Interviewer: The target is Endonuclease III from Actinomycetes, with this sequence: MEPSHTRNQAILRAAQIYERLGQAFPDARCELDYSSPWQLLVATVLSAQTTDKRVNAVTPELFARWPQPVDLASADTARVRAVINSLGFGTRRAANIIEMAHQVDDRYGGEVPANEGELVGLAGVGRKTAHVVMAEAFGAPVLAVDTHVMRTARRLGLTSHADPLGVERDLTAIFPARELPLLSHRLIFLGRRVCAARRPNCAQCALAPLCPSASPAPTAGNARGQGAGAPSV

The starting design is an 84-residue minibinder: NEEELERDFLWAIFGLVNGPDLTYIKVYRGGVVISFSSNGDDDYSVSVYSSSSSSSSSSELSEEEREKYRKKFRELLKQYKASQ

Predicted structure:
Amino acid sequence: MEPSHTRNQAILRAAQIYERLGQAFPDARCELDYSSPWQLLVATVLSAQTTDKRVNAVTPELFARWPQPVDLASADTARVRAVINSLGFGTRRAANIIEMAHQVDDRYGGEVPANEGELVGLAGVGRKTAHVVMAEAFGAPVLAVDTHVMRTARRLGLTSHADPLGVERDLTAIFPARELPLLSHRLIFLGRRVCAARRPNCAQCALAPLCPSASPAPTAGNARGQGAGAPSV
Amino acid sequence: NEEELERDFLWAIFGLVNGPDLTYIKVYRGGVVISFSSNGDDDYSVSVYSSSSSSSSSSELSEEEREKYRKKFRELLKQYKASQ
Repeated sequence: MEPSHTRNQAILRAAQIYERLGQAFPDARCELDYSSPWQLLVATVLSAQTTDKRVNAVTPELFARWPQPVDLASADTARVRAVINSLGFGTRRAANIIEMAHQVDDRYGGEVPANEGELVGLAGVGRKTAHVVMAEAFGAPVLAVDTHVMRTARRLGLTSHADPLGVERDLTAIFPARELPLLSHRLIFLGRRVCAARRPNCAQCALAPLCPSASPAPTAGNARGQGAGAPSV
Repeated sequence: NEEELERDFLWAIFGLVNGPDLTYIKVYRGGVVISFSSNGDDDYSVSVYSSSSSSSSSSELSEEEREKYRKKFRELLKQYKASQ
């Protein structure tokens, strides 16, 4: 078996999956509210281990009180904590965004950098956060890998990796670069609304006919394990 | 980077064959645009051109380079159809 045939089969299967994701989630998008790259960066850092809905409930007041990096950098930590306290971990979250604001102001004149290397140097910013900001604010063709992306991609048989970098590498190899930001959104929506970590709702899942992890298992002619499927047509 | 070219071409083929409203798809590779068009009845054409308008670029796509992309598309389309 030529390695190129197996790869091409995986690519064509990925295209089928992506088509169904688009039909199921035509509204897939970044659900954080923001009006600038700075606001997006802050909101994304705050979104760790909580929901976008909870973050959106606090960010209007946060940005009204401290609209620019220089303002947040100079803010009283206790007052920042009070505004964001409903997210949990308020002391740590407040410390992170205040230090991040210092760094953005000091290093970049208040402008959020558009590249990964500079972004990951900021307090509270990891690779996933950097890729969210790069894709959403700057149009970079990069994939943001979170727990929803990892879980859904593995269950769909698009990757066998359990680590974020392995998942990113496998998906980047099979999806066109231009589609990677929207792929992130579509997989996140699948993971949030249907393919839960516990008790995934396969009965309502538009991907169940193609999913090797579906319960009940799909008909053998419609689903293949990792990298084995070929599209009809 | 040939793997990326094949990936992008296969996605374009899938889109044209299975997209009811698509008449063309573009694939970008550096300063090169490869445009795939559906002419109907499983008939496809490929246009290859430079996206650069800079006169400082001494490289223009030769017909040999253009035909290389057309040949790759035809090979992958033939493989796709044979796998049906």

Designer: Every structure and every effect on binding discussed here comes from computation, and none from measurement.

Interviewer: What happens with R7→L, in the binder's first helix?

Designer: The prediction is essentially unchanged, so the starting design remains the baseline, the best design so far. The binder's arginine lies against target I11, I174, F175 and P176 and hydrogen-bonds to the backbone of T172. Leucine keeps the nonpolar contacts but cannot make that bond. Meanwhile, binder D8 gains a salt bridge with target R178, and binder W11 reaches target E179. Either the hydrogen bond matters little or these gains offset it.

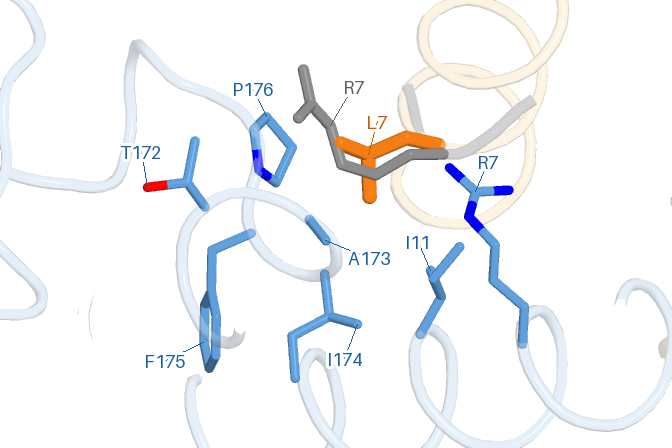
R7→L beside target I11, T172, I174, F175 and P176, with the old side chain gray, the new one orange and target residues blue. The close-ups each come from a single predicted structure, whose polar contacts are dashed; the text follows the consensus of the predictions, so the two can differ.

Interviewer: And Y80→S, in the second helix?

Designer: That is predicted to impair binding, and the tyrosine stays. Its ring rests on target L12, which the much shorter serine only grazes. The likely cost is the loss of cover for that hydrophobic side chain.

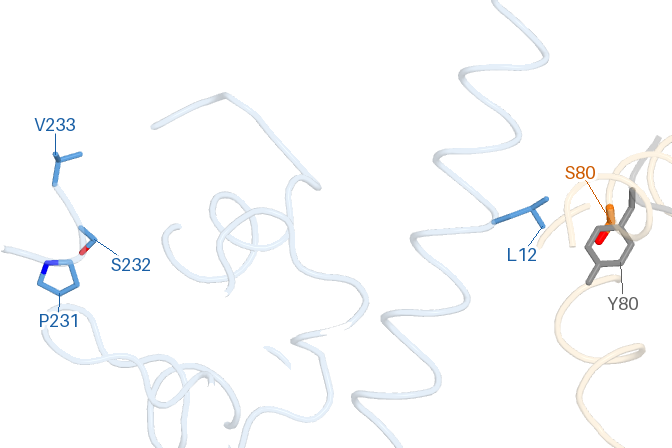
Y80→S, shown with target L12.

Interviewer: How does the mutant combining F14→Y and G15→F fare?

Designer: The modelled interface improves, and this becomes the baseline. Both positions are in the binder's first helix. Tyrosine keeps the phenylalanine's contacts with target A15, Q16 and E19 and adds a hydrogen bond to E19. Glycine 15 offered no lasting contact, whereas the new ring meets target A15 and E19.

Nearby, binder D8 now touches target P176, and binder W11 reaches E179 while losing its hydrogen bond to the target's I174 backbone. The new polar bond and the added ring could each help, but they arrive together, so neither can claim the credit.

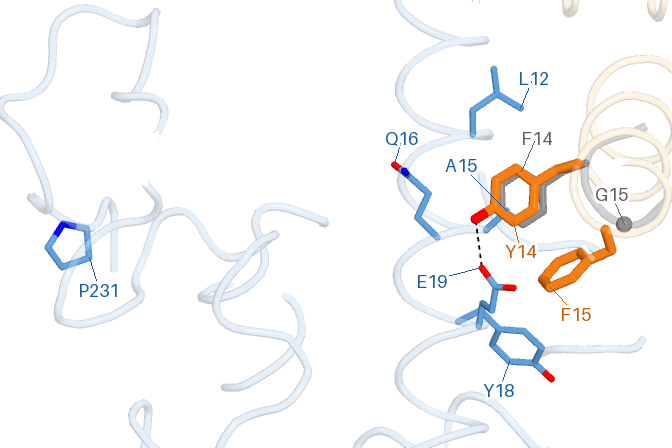
F14→Y and G15→F, with target A15, Q16, Y18 and E19.

Interviewer: What about V32→S, in the second strand?

Designer: The predicted effect is neutral, so the baseline keeps valine. Neither side chain has a persistent contact with the target, which probably explains the indifference.

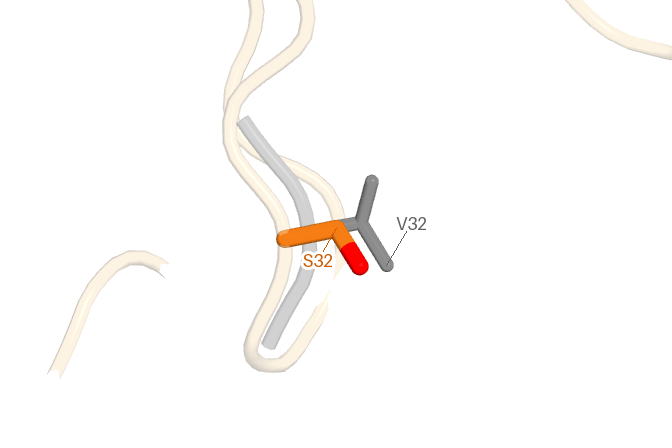
V32→S, with no target residue near enough to draw.

Interviewer: S57→R puts a positive charge in a binder loop. What follows?

Designer: It comes out level with the baseline and is not kept. Despite its length, arginine finds no regular partner on the target, and serine had none either.

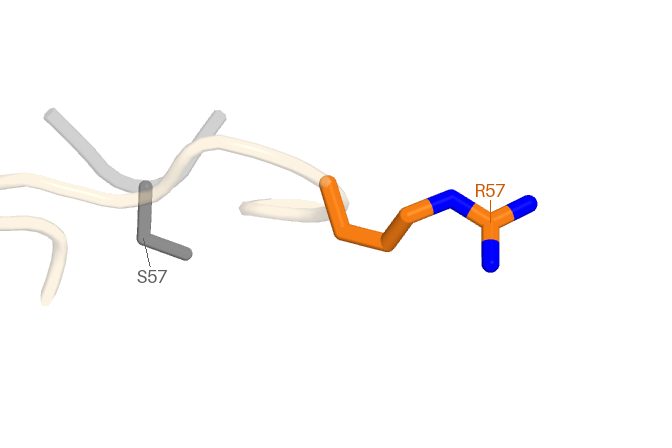
S57→R, with the old binder overlaid on the new pose and no target residue within drawing range.

Interviewer: Back in the first helix, what does L10→N do?

Designer: This mutant underperforms in silico, so leucine stays. In the baseline, the leucine sits against target N8 and I11. Asparagine still touches N8 and even hydrogen-bonds to it, but lets go of I11. I infer that a bond to the polar neighbor is poor compensation for a hydrophobic side chain here.

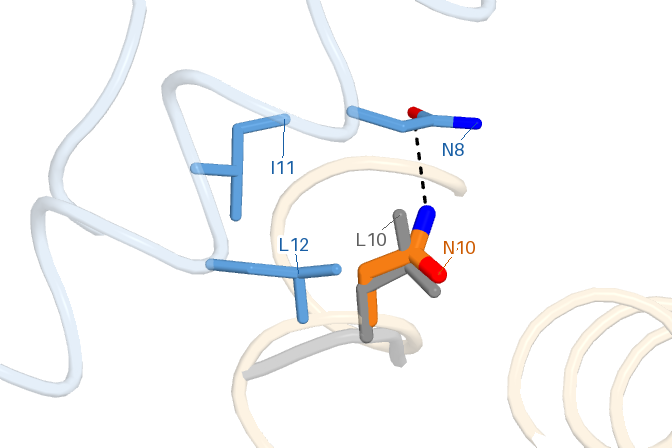
L10→N among target N8, I11 and L12.

Interviewer: And G19→N, in the loop just after that helix?

Designer: It is predicted to improve binding and joins the baseline. Glycine made no sustained contact, while asparagine hydrogen-bonds to target E19, the glutamate already engaged by binder Y14. An amide is a natural donor for a carboxylate, and because this is a lone mutation, that bond is a plausible source of the gain.

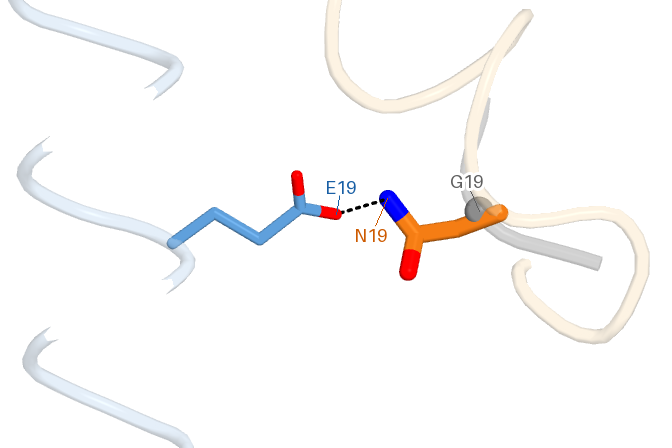
G19→N next to target E19.

Interviewer: What is the result of W11→F, R29→Y and K71→E together?

Designer: The mutant comes out ahead in the prediction, and all three mutations enter the baseline. Only position 11 is in steady touch with the target. Tryptophan there contacted target A14, A15, Y18, F175, P176 and E179. Phenylalanine gives up E179, keeps the rest and adds I11, so the smaller ring may sit better in this largely nonpolar patch.

Binder positions 29, in the first strand, and 71, in the second helix, have no regular contacts before or after. They could still act through the fold or the overall charge, so the gain belongs to the set.

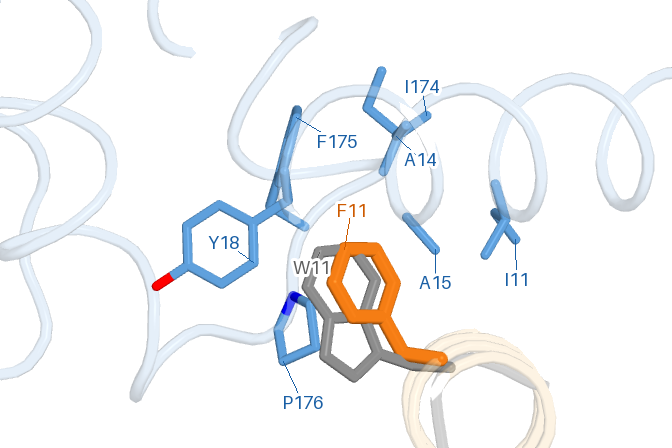
W11→F surrounded by target I11, A14, A15, Y18, F175 and P176.

Interviewer: What does reversing a charge with E67→K do?

Designer: The modelled interface neither gains nor loses appreciably, and the baseline stands. This position in the binder's second helix does not engage the target with either charge.

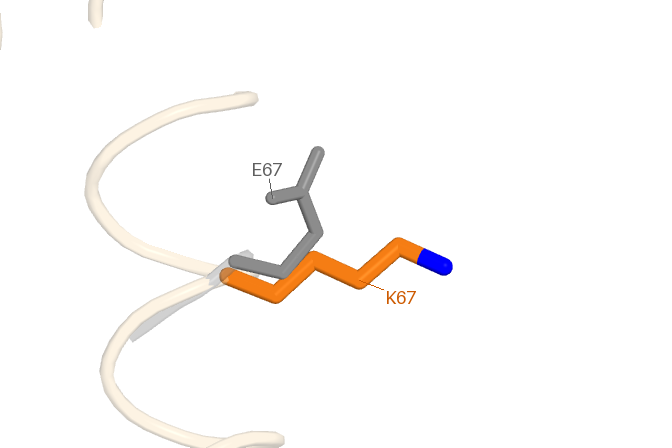
E67→K, with no target residue close enough to appear.

Interviewer: How about Y14→R with Y28→E and S83→N?

Designer: The predicted effect is strongly negative, and none of them is kept. The binder can no longer be placed reliably on the target, so I can only describe what it had before. Binder Y14 lay along target A15, Q16 and E19, hydrogen-bonding to E19. Binder Y28, in the first strand, leaned on target R178, while S83, near the end of the second helix, had no lasting contact.

On charge alone, arginine near E19 and glutamate near R178 look attractive. Removing both aromatic rings may cost more than those charges offer, but the individual effects cannot be separated.

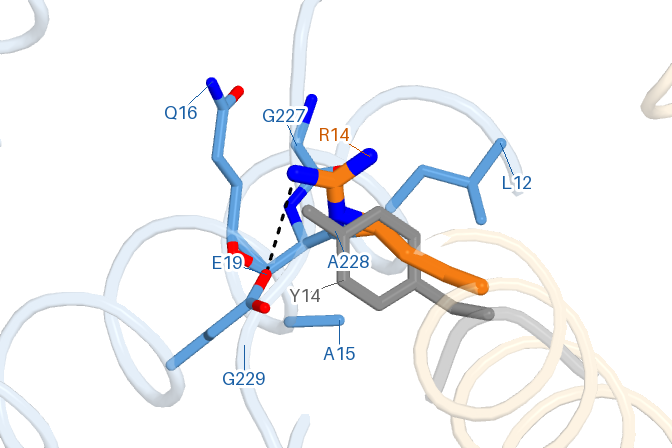
Y14→R, drawn with target L12, A15, Q16 and E19.

Interviewer: What comes of F36→M, D41→K and K78→R?

Designer: They perform about like the baseline in silico, and it stays as it is. They sit in the binder's second strand, a loop and the second helix, and none holds a contact with the target before or after. Binder L10 slips off target L12, and binder F11 off target I11, with no evident predicted cost.

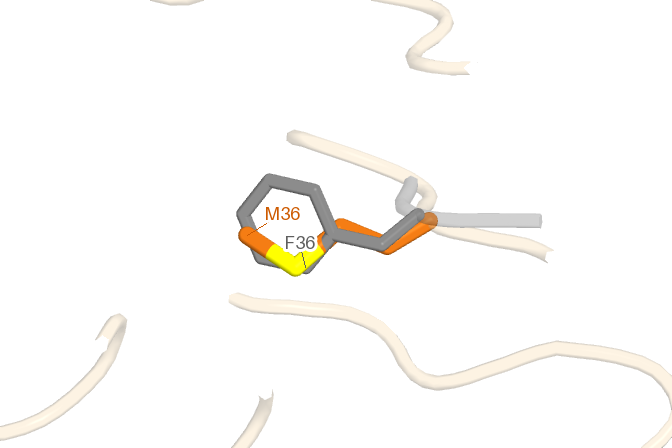
F36→M, with no target residue nearby to show.

Interviewer: And F11→Q, N18→T and S83→F?

Designer: The modelled interface deteriorates sharply, so this mutant is set aside. Binder F11 spanned target I11, A14, A15, Y18, F175 and P176, and glutamine retains only A15 and P176. Binder E3 also loses its hold on target R7, and binder F15 leaves target A15. Position 18, at the end of the first helix, just brushes target E19 as either residue.

There are new contacts too: binder F83 meets target H5, N8, Q9 and L12, and binder Q79 hydrogen-bonds to target N8. They do not rescue the prediction. I suspect the polar side chain in the hydrophobic patch most, though F11→Q is not tested alone.

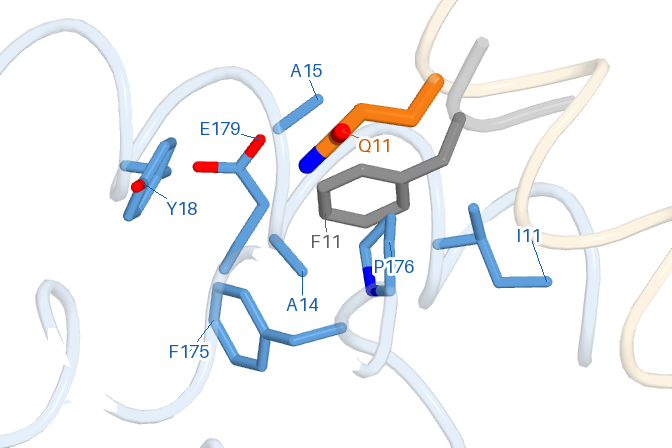
F11→Q with target I11, A14, A15, Y18, F175 and P176.

Interviewer: What does N1→S do at the binder's N-terminus?

Designer: Predicted binding hardly moves, and asparagine stays. Neither residue at this tip of the chain settles against the target.

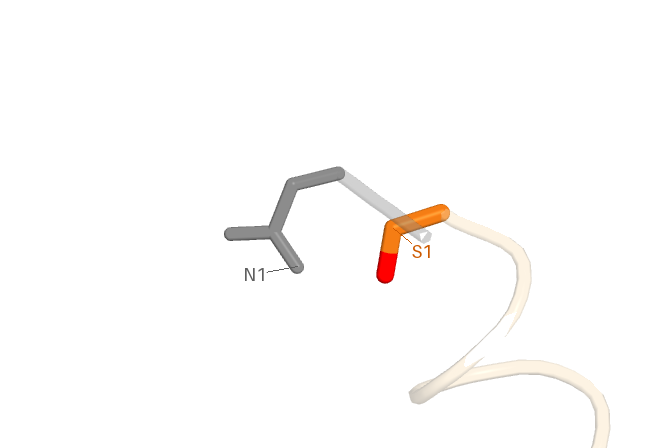
N1→S, with no target residue close enough to include.

Interviewer: What happens when D8→N, F15→R and Y80→F are combined?

Designer: That mutant falls far behind in the prediction, leaving the baseline in place. Binder F15 covered target A15, Y18 and E19. Arginine stays against E19 and forms salt bridges with it and target E179, but abandons A15 and Y18. At binder position 8, the contact with target P176 becomes marginal, while F80 still rests on target L12 as the tyrosine did.

Binder R7 gains a hydrogen bond to the target's A173 backbone. However, binder Y14 loses its bond to E19, binder E3 loses its backbone bond to target R7, and binder F11 parts from target I11. Salt bridges may be a poor trade for the ring and these surrounding contacts, although no single mutation can be blamed.

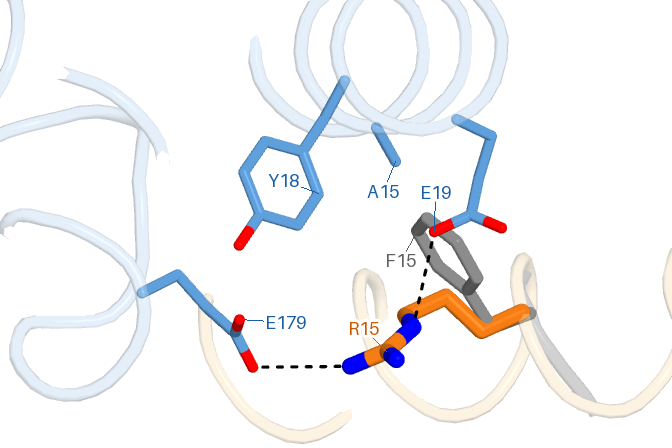
F15→R near target A15, Y18, E19 and E179.

Interviewer: And E3→K with L10→Q, both in the first helix?

Designer: The pair is predicted to impair binding and is not adopted. Binder K3 keeps the backbone hydrogen bond to target R7 but no longer nestles against it, perhaps because like charges repel. Binder L10 touched target N8, I11 and L12. Glutamine hydrogen-bonds to N8 and keeps I11 but loses L12, which binder Y14 now reaches. This echoes L10→N, suggesting again that an amide serves less well than leucine, though E3→K may share the cost.

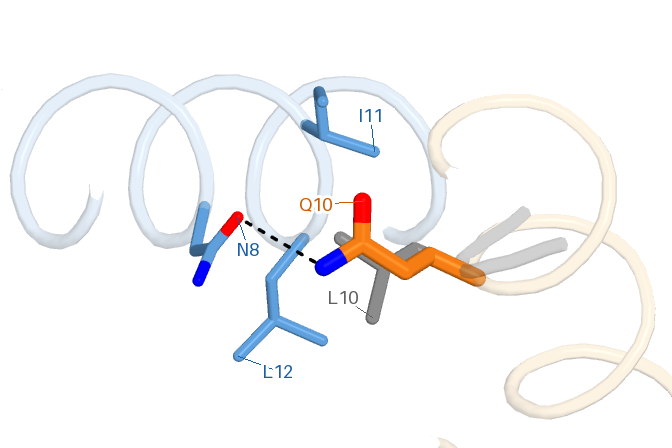
L10→Q alongside target N8, I11 and L12.

Interviewer: Which design is best overall?

Designer: The one carrying W11→F, F14→Y, G15→F, G19→N, R29→Y and K71→E. It far outperforms the starting design in silico, and its interface is predicted with confidence.

Its sequence is: NEEELERDFLFAIYFLVNNPDLTYIKVYYGGVVISFSSNGDDDYSVSVYSSSSSSSSSSELSEEEREKYREKFRELLKQYKASQ

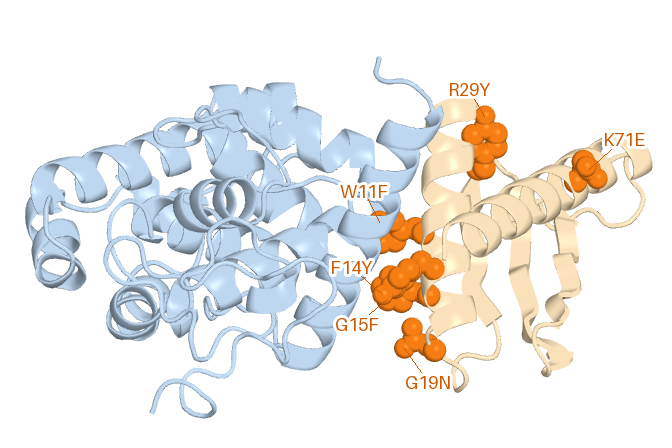
The final complex, with the target pale blue, the binder pale orange and side chains that differ from the start as orange spheres.

Interviewer: So what does this target want from a binder?

Designer: The predictions favor a helix that lays hydrophobic side chains along the target's N-terminal helix and the neighboring F175 and P176. On the binder, that means leucine at 10 against target I11 and L12, and an aromatic ring at 11, phenylalanine in the best design, against target A14, A15, Y18, F175 and P176. Rings at 14 and 15 extend the cover, and neutral donors, binder Y14 and N19, hydrogen-bond to target E19.

Around that core, binder position 7 accepts arginine or leucine over target I174, F175 and P176, and position 80 appears to need bulk against target L12. Binder E3, D8 and Y28 meet target R7, P176 and R178 respectively, though their separate worth is untested.

The predictions argue against shrinking position 80 to serine or putting an amide at 10. Less certainly, since those mutations come in groups, they disfavor polar or charged replacements for the rings at 11, 14 and 15. Mutants altered only away from the interface change little, and new hydrogen bonds seem to help most when the hydrophobic contacts stay intact.